# Tuning a minibinder against a Terrabacter STAS domain

A serine at the start of a helix, flanked by an aspartate and a threonine, marks the middle of this site on a STAS domain-containing protein from Terrabacter. Polar and aromatic loop residues lie to one side, and a leucine- and methionine-rich patch to the other. All structures and binding effects here were computed, not measured.

Target: MDAHISRGDGVVTVSLAGEIDTYTASEVRQTFDTLSVRADDEVVVDLGEVTFLDSTGIGAILSLHRRVTAAGGRLQLNCSGITLQLMRLMGIDQVIDVVPIAR

Starting binder, 88 residues: MSVVEEAVEIMLEDMKELMKDEDLKKVFKKNQEEILKYFAKEILILIKKILDRKGYKKSFDIKDISDDELKQIKKLMDKIEELFKKNQ

The two are predicted to dock like this:
């Protein structure tokens, strides 16, 4: 599991790659904990290179969503392939902004 | 703790986290059958991952699950279904 963070102009992008499961979700949560989220920030989590995602990983994403919202920011998920299918199946797209992307 | 017990505990913790979101609870209740099927599949995948982590390679089959372990999985699915109904 790999993570990259970039920042600019009120947008923070976290790009994740590989498998996100019970064994790697703590690393994902630690990455999310490094984010300083301010009011009106847009946080983008890019899942385009994620090859597996389960309920433990979705829990980490929901935890981030609560923190970003509490800080006054907004969270967007960029999804493709299996992550897009999963977000639609579980209805995450009804509670977090999910944007389909090309891989 | 057995592999199945470990998987059940992990999934129950995941469900508690997911159910913190009130809007998501409503979605789960509307799509209950599909969501339960997803978690039934996910528990099997999780068991396989735990076995792989412990060094057991590539022999897991649903036939390898004992009757007692199947009862634990069924109790998990019942608990998940019950969580969908608590939002009254």
């Amino acid at each position: 599991m790999d993570a990259h963070i970039s920042r600019g102009d009120g947008v923070v992008t976290v790009s994740l790659a590989g498998e996100i499961d019970t064994y790697t979700a703590s690393e994902v949560r630690q990455t999310f904990d490094t984010l300083s989220v301010r009011a009106d920030d847009e946080v983008v989590v890019d899942l385009g290179e994620v090859t597996f995602l389960d309920s433990t990983g979705i829990g980490a994403i929901l935890s981030l969503h609560r923190r970003v919202t509490a800080a006054g920011g907004r969270l967007q998920l960029n999804c493709s392939g299996i992550t897009l299918q999963l977000m639609r199946l579980m209805g995450i797209d009804q509670v977090i902004d999910v944007v389909p992307i090309a891989r | 703790m057995s592999v199945v017990e470990e998987a059940v505990e992990i999934m129950l913790e995941d469900m508690k986290e997911l159910m913190k979101d009130e809007d998501l609870k409503k979605v789960f209740k509307k799509n209950q059958e599909e969501i339960l099927k997803y978690f039934a599949k996910e528990i099997l995948i999780l068991i396989k991952k735990i076995l792989d982590r412990k060094g057991y390679k590539k022999s897991f089959d649903i036939k390898d699950i004992s009757d007692d372990e199947l009862k634990q999985i069924k109790k998990l699915m019942d608990k998940i279904e019950e969580l969908f109904k608590k939002n009254q």

## 1. D14->N + R53->H

Binder D14, in helix 1, hydrogen-bonded to target S55 and T56, while R53, in helix 3, rested against target Y23. The variant was predicted to bind more tightly, and both swaps were carried forward. N14 still bonded to both residues, and H53 still met Y23. A neutral amide may suit a spot near the target's acidic D54, though neither swap was tested alone.

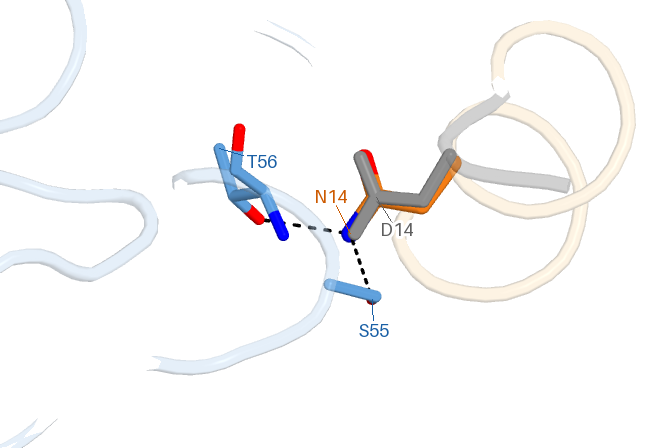
D14->N beside target S55 and T56, with the old side chain gray, the new one orange and target residues blue. In every panel, a dashed line is a polar contact in that particular model; the text goes by what most predictions agree on, which may be fewer bonds.

## 2. I10->L + L46->F

Binder I10 (helix 1) and L46 (helix 3) both leaned on target T22. Predicted affinity was about level with the best design so far, so neither swap was kept. L10 stayed on T22 and F46 met target D54 instead, apparently trading one contact for another.

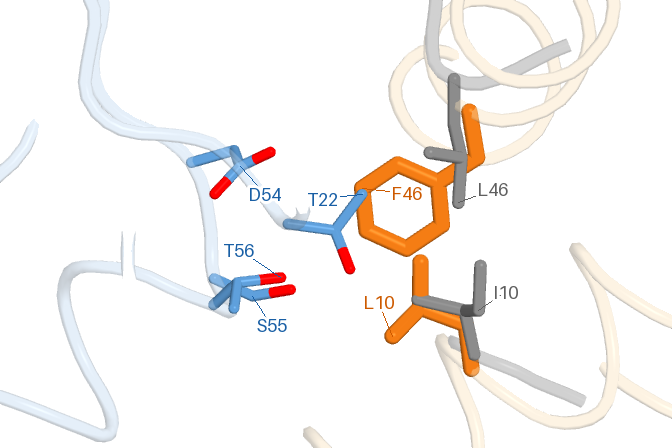
I10->L and L46->F with target T22, D54, S55 and T56.

## 3. N14->Q + E17->K

In helix 1, N14 bonded to target S55 and T56, and E17 lay against target G59 and formed a salt bridge with R66. Predicted affinity fell sharply, and the pair was dropped. Q14 touched T56 without the hydrogen bonds, and K17 found no steady partner. Glutamine may be too long here, and lysine would be expected to repel R66.

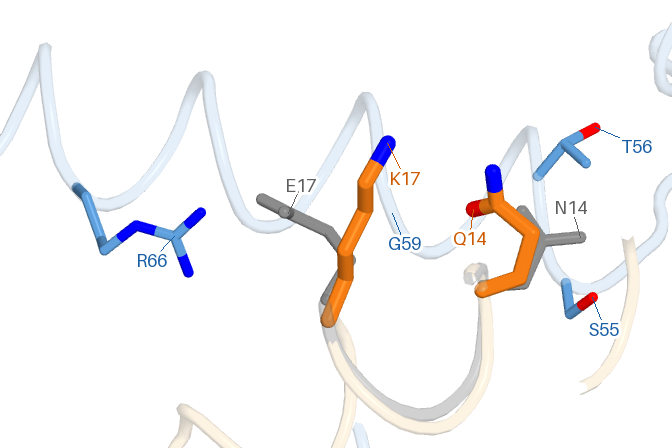
N14->Q and E17->K with target S55, T56, G59 and R66.

## 4. E42->M + K49->R

In helix 3, E42 sat near target D54 and hydrogen-bonded to S55, including its backbone. K49 formed salt bridges with target E19 and D21 and lay against F52. This variant came out far behind in the prediction and was discarded. No reliable bound arrangement emerged, so there were no new contacts to interpret, although methionine could not be expected to replace glutamate's hydrogen bonds.

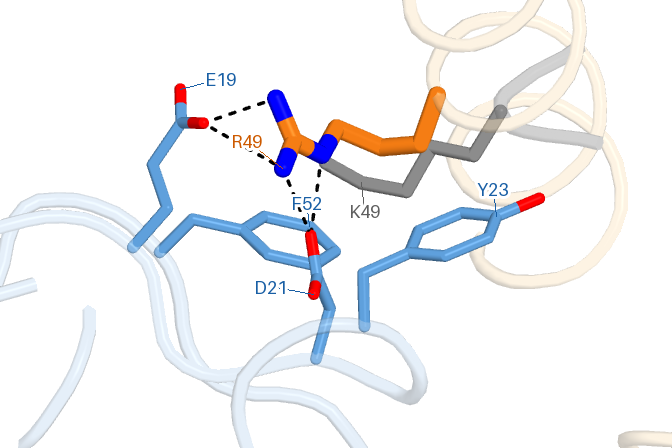
K49->R with target E19, D21, Y23 and F52.

## 5. F28->L + N31->R

Binder F28, in helix 2, contacted target M90, and loop residue N31 only grazed target L89. The swaps were predicted to be harmless, without gain, and were not kept. L28 still reached M90, and R31 bonded to the backbone of target R88 and L89. Such bonds may barely repay the cost of immobilizing a flexible arginine.

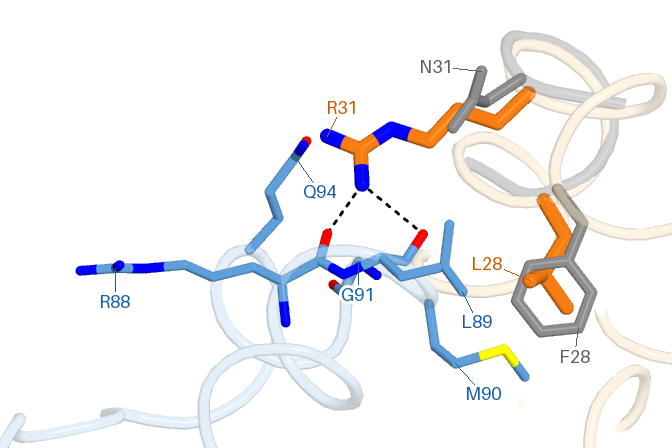
N31->R and F28->L with target R88, L89, M90, G91 and Q94.

## 6. E42->N + I45->M

Binder E42 bonded to target S55, and I45, one turn along, lay on target F52. The variant underperformed badly in silico and was set aside. M45 kept the F52 contact, while N42 retained a bond to S55 but lost the one to its backbone. The shorter, neutral side chain probably could not cap the start of the target helix as glutamate did.

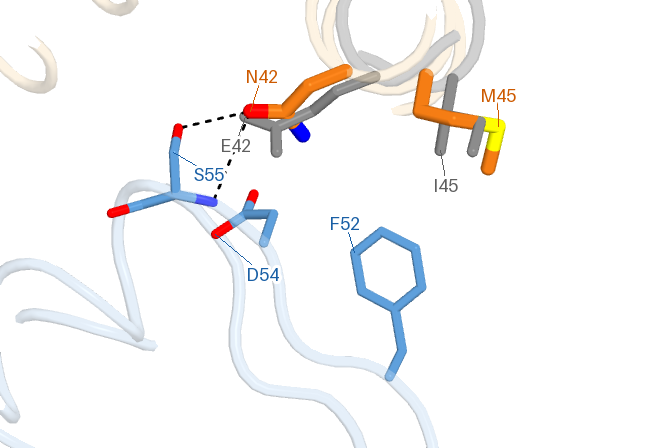
E42->N and I45->M with target F52, D54 and S55.

## 7. E42->Y + H53->V

These swaps replaced the glutamate at target S55 and the histidine on target Y23. The result was predicted to bind much more weakly and was dropped. V53 still touched Y23. Y42 bonded to target D54 and T56 instead of S55, and binder N14 lost T56, suggesting that the bulky ring disturbed the polar network.

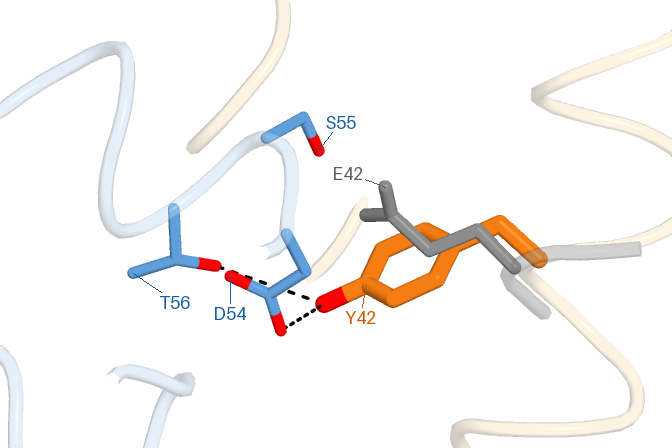
E42->Y with target D54, S55 and T56.

## 8. M19->A + D23->E

Binder M19, in helix 1, had no steady target contact, and D23, in helix 2, only brushed target V95. The variant came out ahead in the prediction and became the best design so far. A19 likewise had no partner, but E23 settled against V95. Binder V27 and I35 gained target M90 as F28 lost it. Glutamate's longer reach may have helped, as may the helix-forming preference of both new residues.

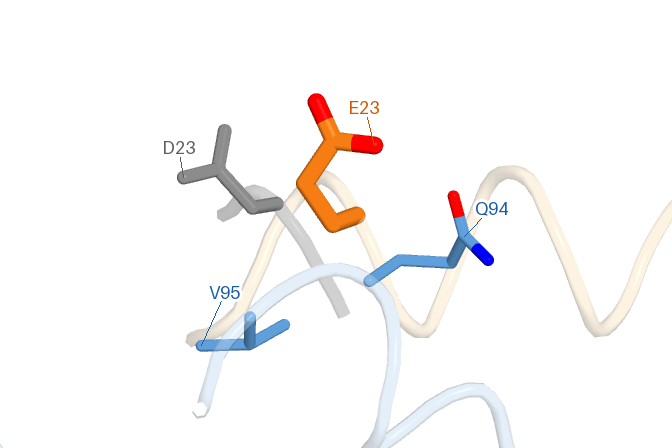
D23->E with target Q94 and V95.

## 9. E23->W + E42->K

Binder E23 rested on target V95, and E42 held target S55. Together the swaps were predicted to be very harmful, and neither was retained. W23 spread over target L62, I92 and V95, while K42 left S55 for target F52. A positive charge near D54 might look attractive, but lysine cannot accept hydrogen bonds and is poorly suited to the partially positive start of a helix.

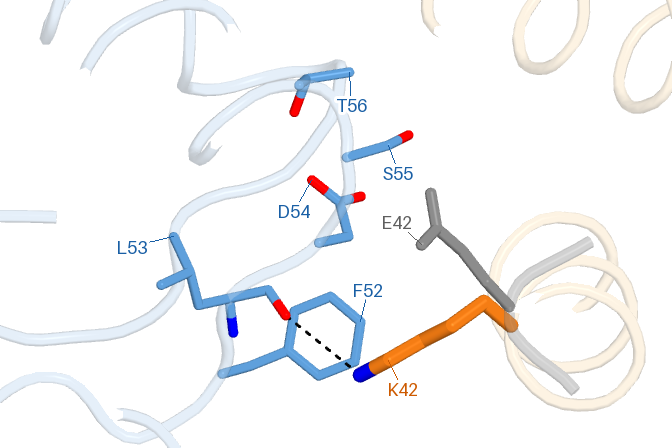
E42->K with target F52, L53, D54, S55 and T56.

## 10. N31->V + H53->Y

Binder N31 made only glancing contact with target L89, and H53 lay against target Y23. Predicted affinity fell steeply, and the variant was discarded. Its placement on the target was too uncertain for contacts to explain the loss. Valine might have strained the binder's loop, or tyrosine might have fitted poorly.

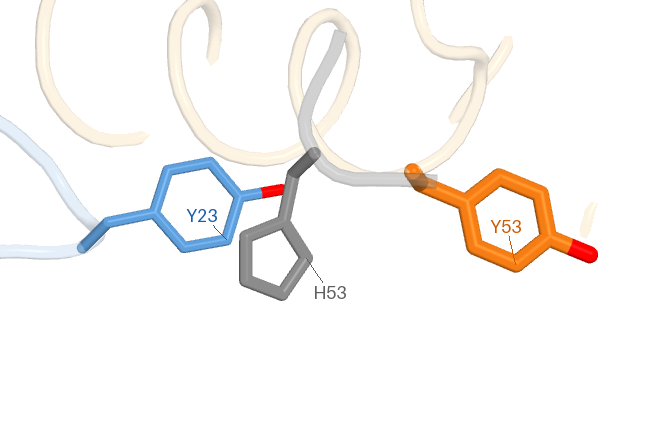
H53->Y beside target Y23, with the variant laid onto the earlier design's pose.

## 11. N14->D + H53->R

This pair restored the starting residues where N14 bonded to target S55 and T56 and H53 met target Y23. It was predicted to bind far more weakly and was not kept. R53 still touched Y23, but D14 merely rested against T56 without hydrogen bonds. That supported the pair adopted in variant 1, again without separating its members.

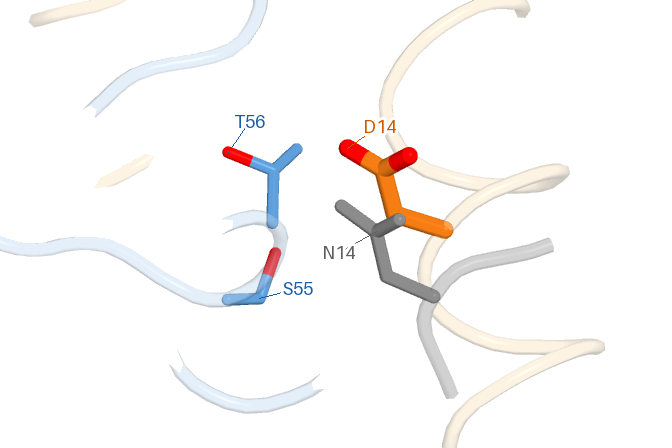
N14->D with target S55 and T56.

## 12. E6->Q + D21->N

Binder E6, in helix 1, had no steady partner, and the binder's loop residue D21 touched target V95. Predicted affinity hardly moved, so the best design so far stood. Q6 remained without a partner, and N21 skimmed target L62 and V95. Neither charge appeared important.

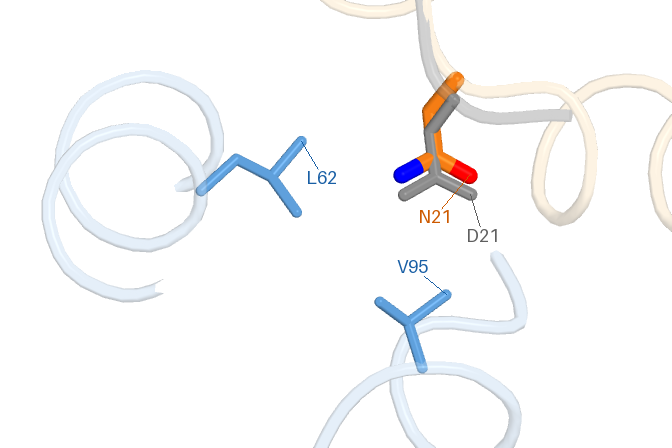
Binder D21->N with target L62 and V95.

## 13. L24->Y + K49->R

Binder L24, in helix 2, sat against target G91 and I92, while K49 paired with target E19 and D21. The variant came out about even in the prediction and was not adopted. Y24 contacted target L62, M90, I92 and V95 and bonded to the M90 backbone, but neighbouring contacts were lost, perhaps offsetting this. R49 preserved both salt bridges, making E42->M the likelier problem in variant 4.

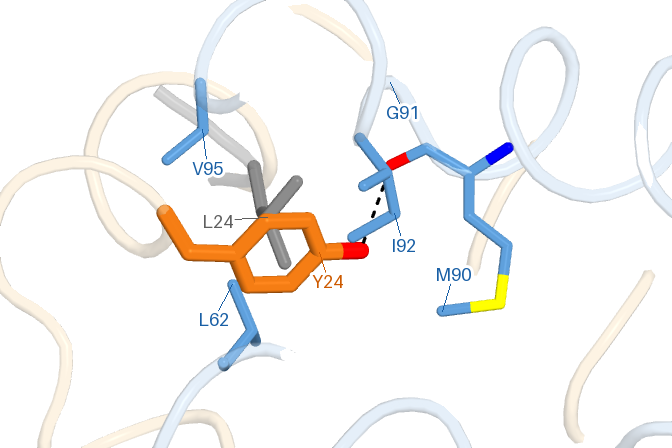
L24->Y with target L62, M90, G91, I92 and V95.

## 14. E17->W + K49->E

Binder E17 now formed salt bridges with target R29 and R66, and K49 with target E19 and D21. The variant underperformed by a wide margin in silico and was dropped. W17 only grazed target G59, S63 and R66, while E49 sat near the like charges of target D21 and D54. Losing charge complementarity at both spots was the likely cause.

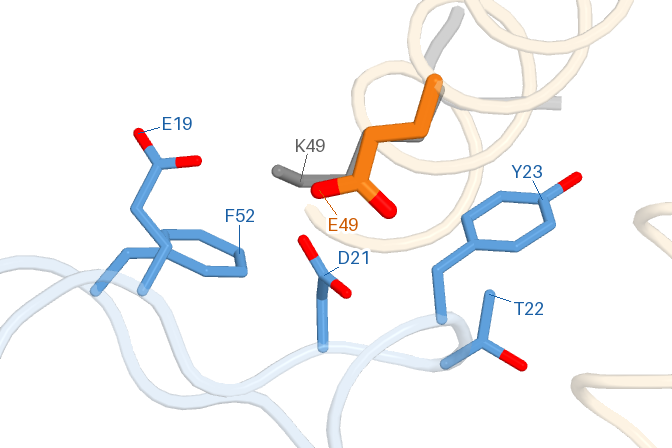
K49->E with target E19, D21, T22, Y23 and F52.

## 15. E6->Q + E23->W

Binder E6 had no lasting target contact, and E23 lay on target V95. The pair was predicted to be neutral and was not kept. Q6 brushed target Y23, and W23 covered target L62, I92 and V95, possibly at the expense of binder L24, which lost I92. Tolerance of tryptophan here pointed to E42->K as the main liability in variant 9.

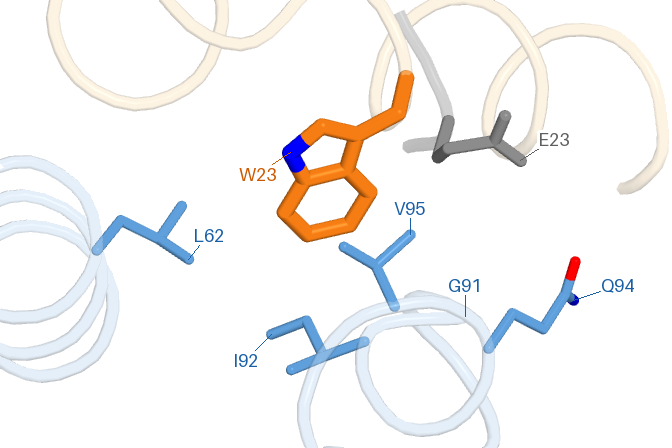
E23->W with target L62, G91, I92, Q94 and V95.

## 16. I35->V + E42->L

Binder I35, in helix 3, contacted target L89 and M90, and E42 bonded to target S55. The swaps were predicted to be strongly harmful and were discarded. V35 kept both partners, whereas L42 lay against target F52 and D54 with no bond to S55. Nonpolar contact apparently could not replace those hydrogen bonds.

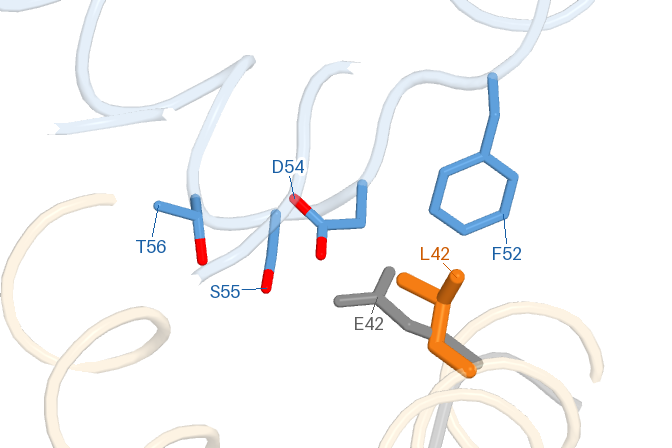
E42->L with target F52, D54, S55 and T56.

## The resulting design

Variant 8 was the overall best, carrying D14->N + M19->A + D23->E + R53->H. It had a confidently modelled interface and was predicted to bind more tightly than the start.

Final binder: MSVVEEAVEIMLENMKELAKDEELKKVFKKNQEEILKYFAKEILILIKKILDHKGYKKSFDIKDISDDELKQIKKLMDKIEELFKKNQ

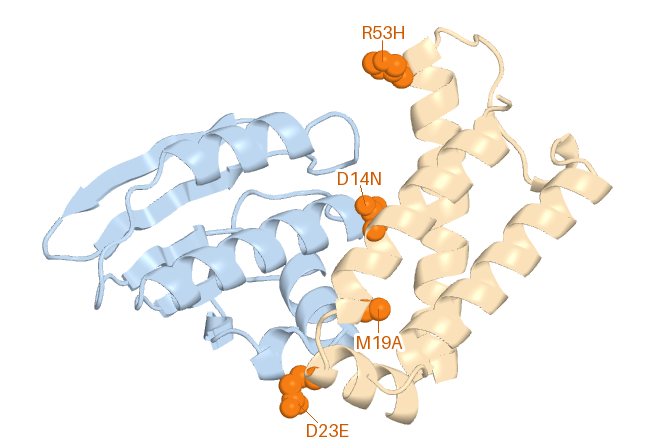
The final complex, with the target pale blue, the binder pale orange and side chains that differ from the start as orange spheres.

## What this target wants

The predictions favor hydrogen-bonding partners for target S55 and T56: glutamate at binder position 42 and asparagine at 14. Every variant replacing E42 fell far behind in predicted binding, despite glutamate's closeness to target D54, although each also carried another swap.

On either side, they favor complementary charges: an acid at binder 17 for target R29 and R66, and lysine or arginine at 49 for target E19 and D21. Histidine at 53, against target Y23, belonged to the favored combination, though its own contribution remained unresolved.

Binder L18, L24, V27, I35, Y38 and F39 supplied nonpolar cover for the patch around target L62, L89, M90 and I92, with E23 reaching V95 and I45 resting on F52. Larger aromatics at 23, 24 or 46 brought no predicted gain. The changes to avoid, on this evidence, are those that reverse the paired charges or give up the hydrogen bonds at S55 and T56, even in exchange for new contacts.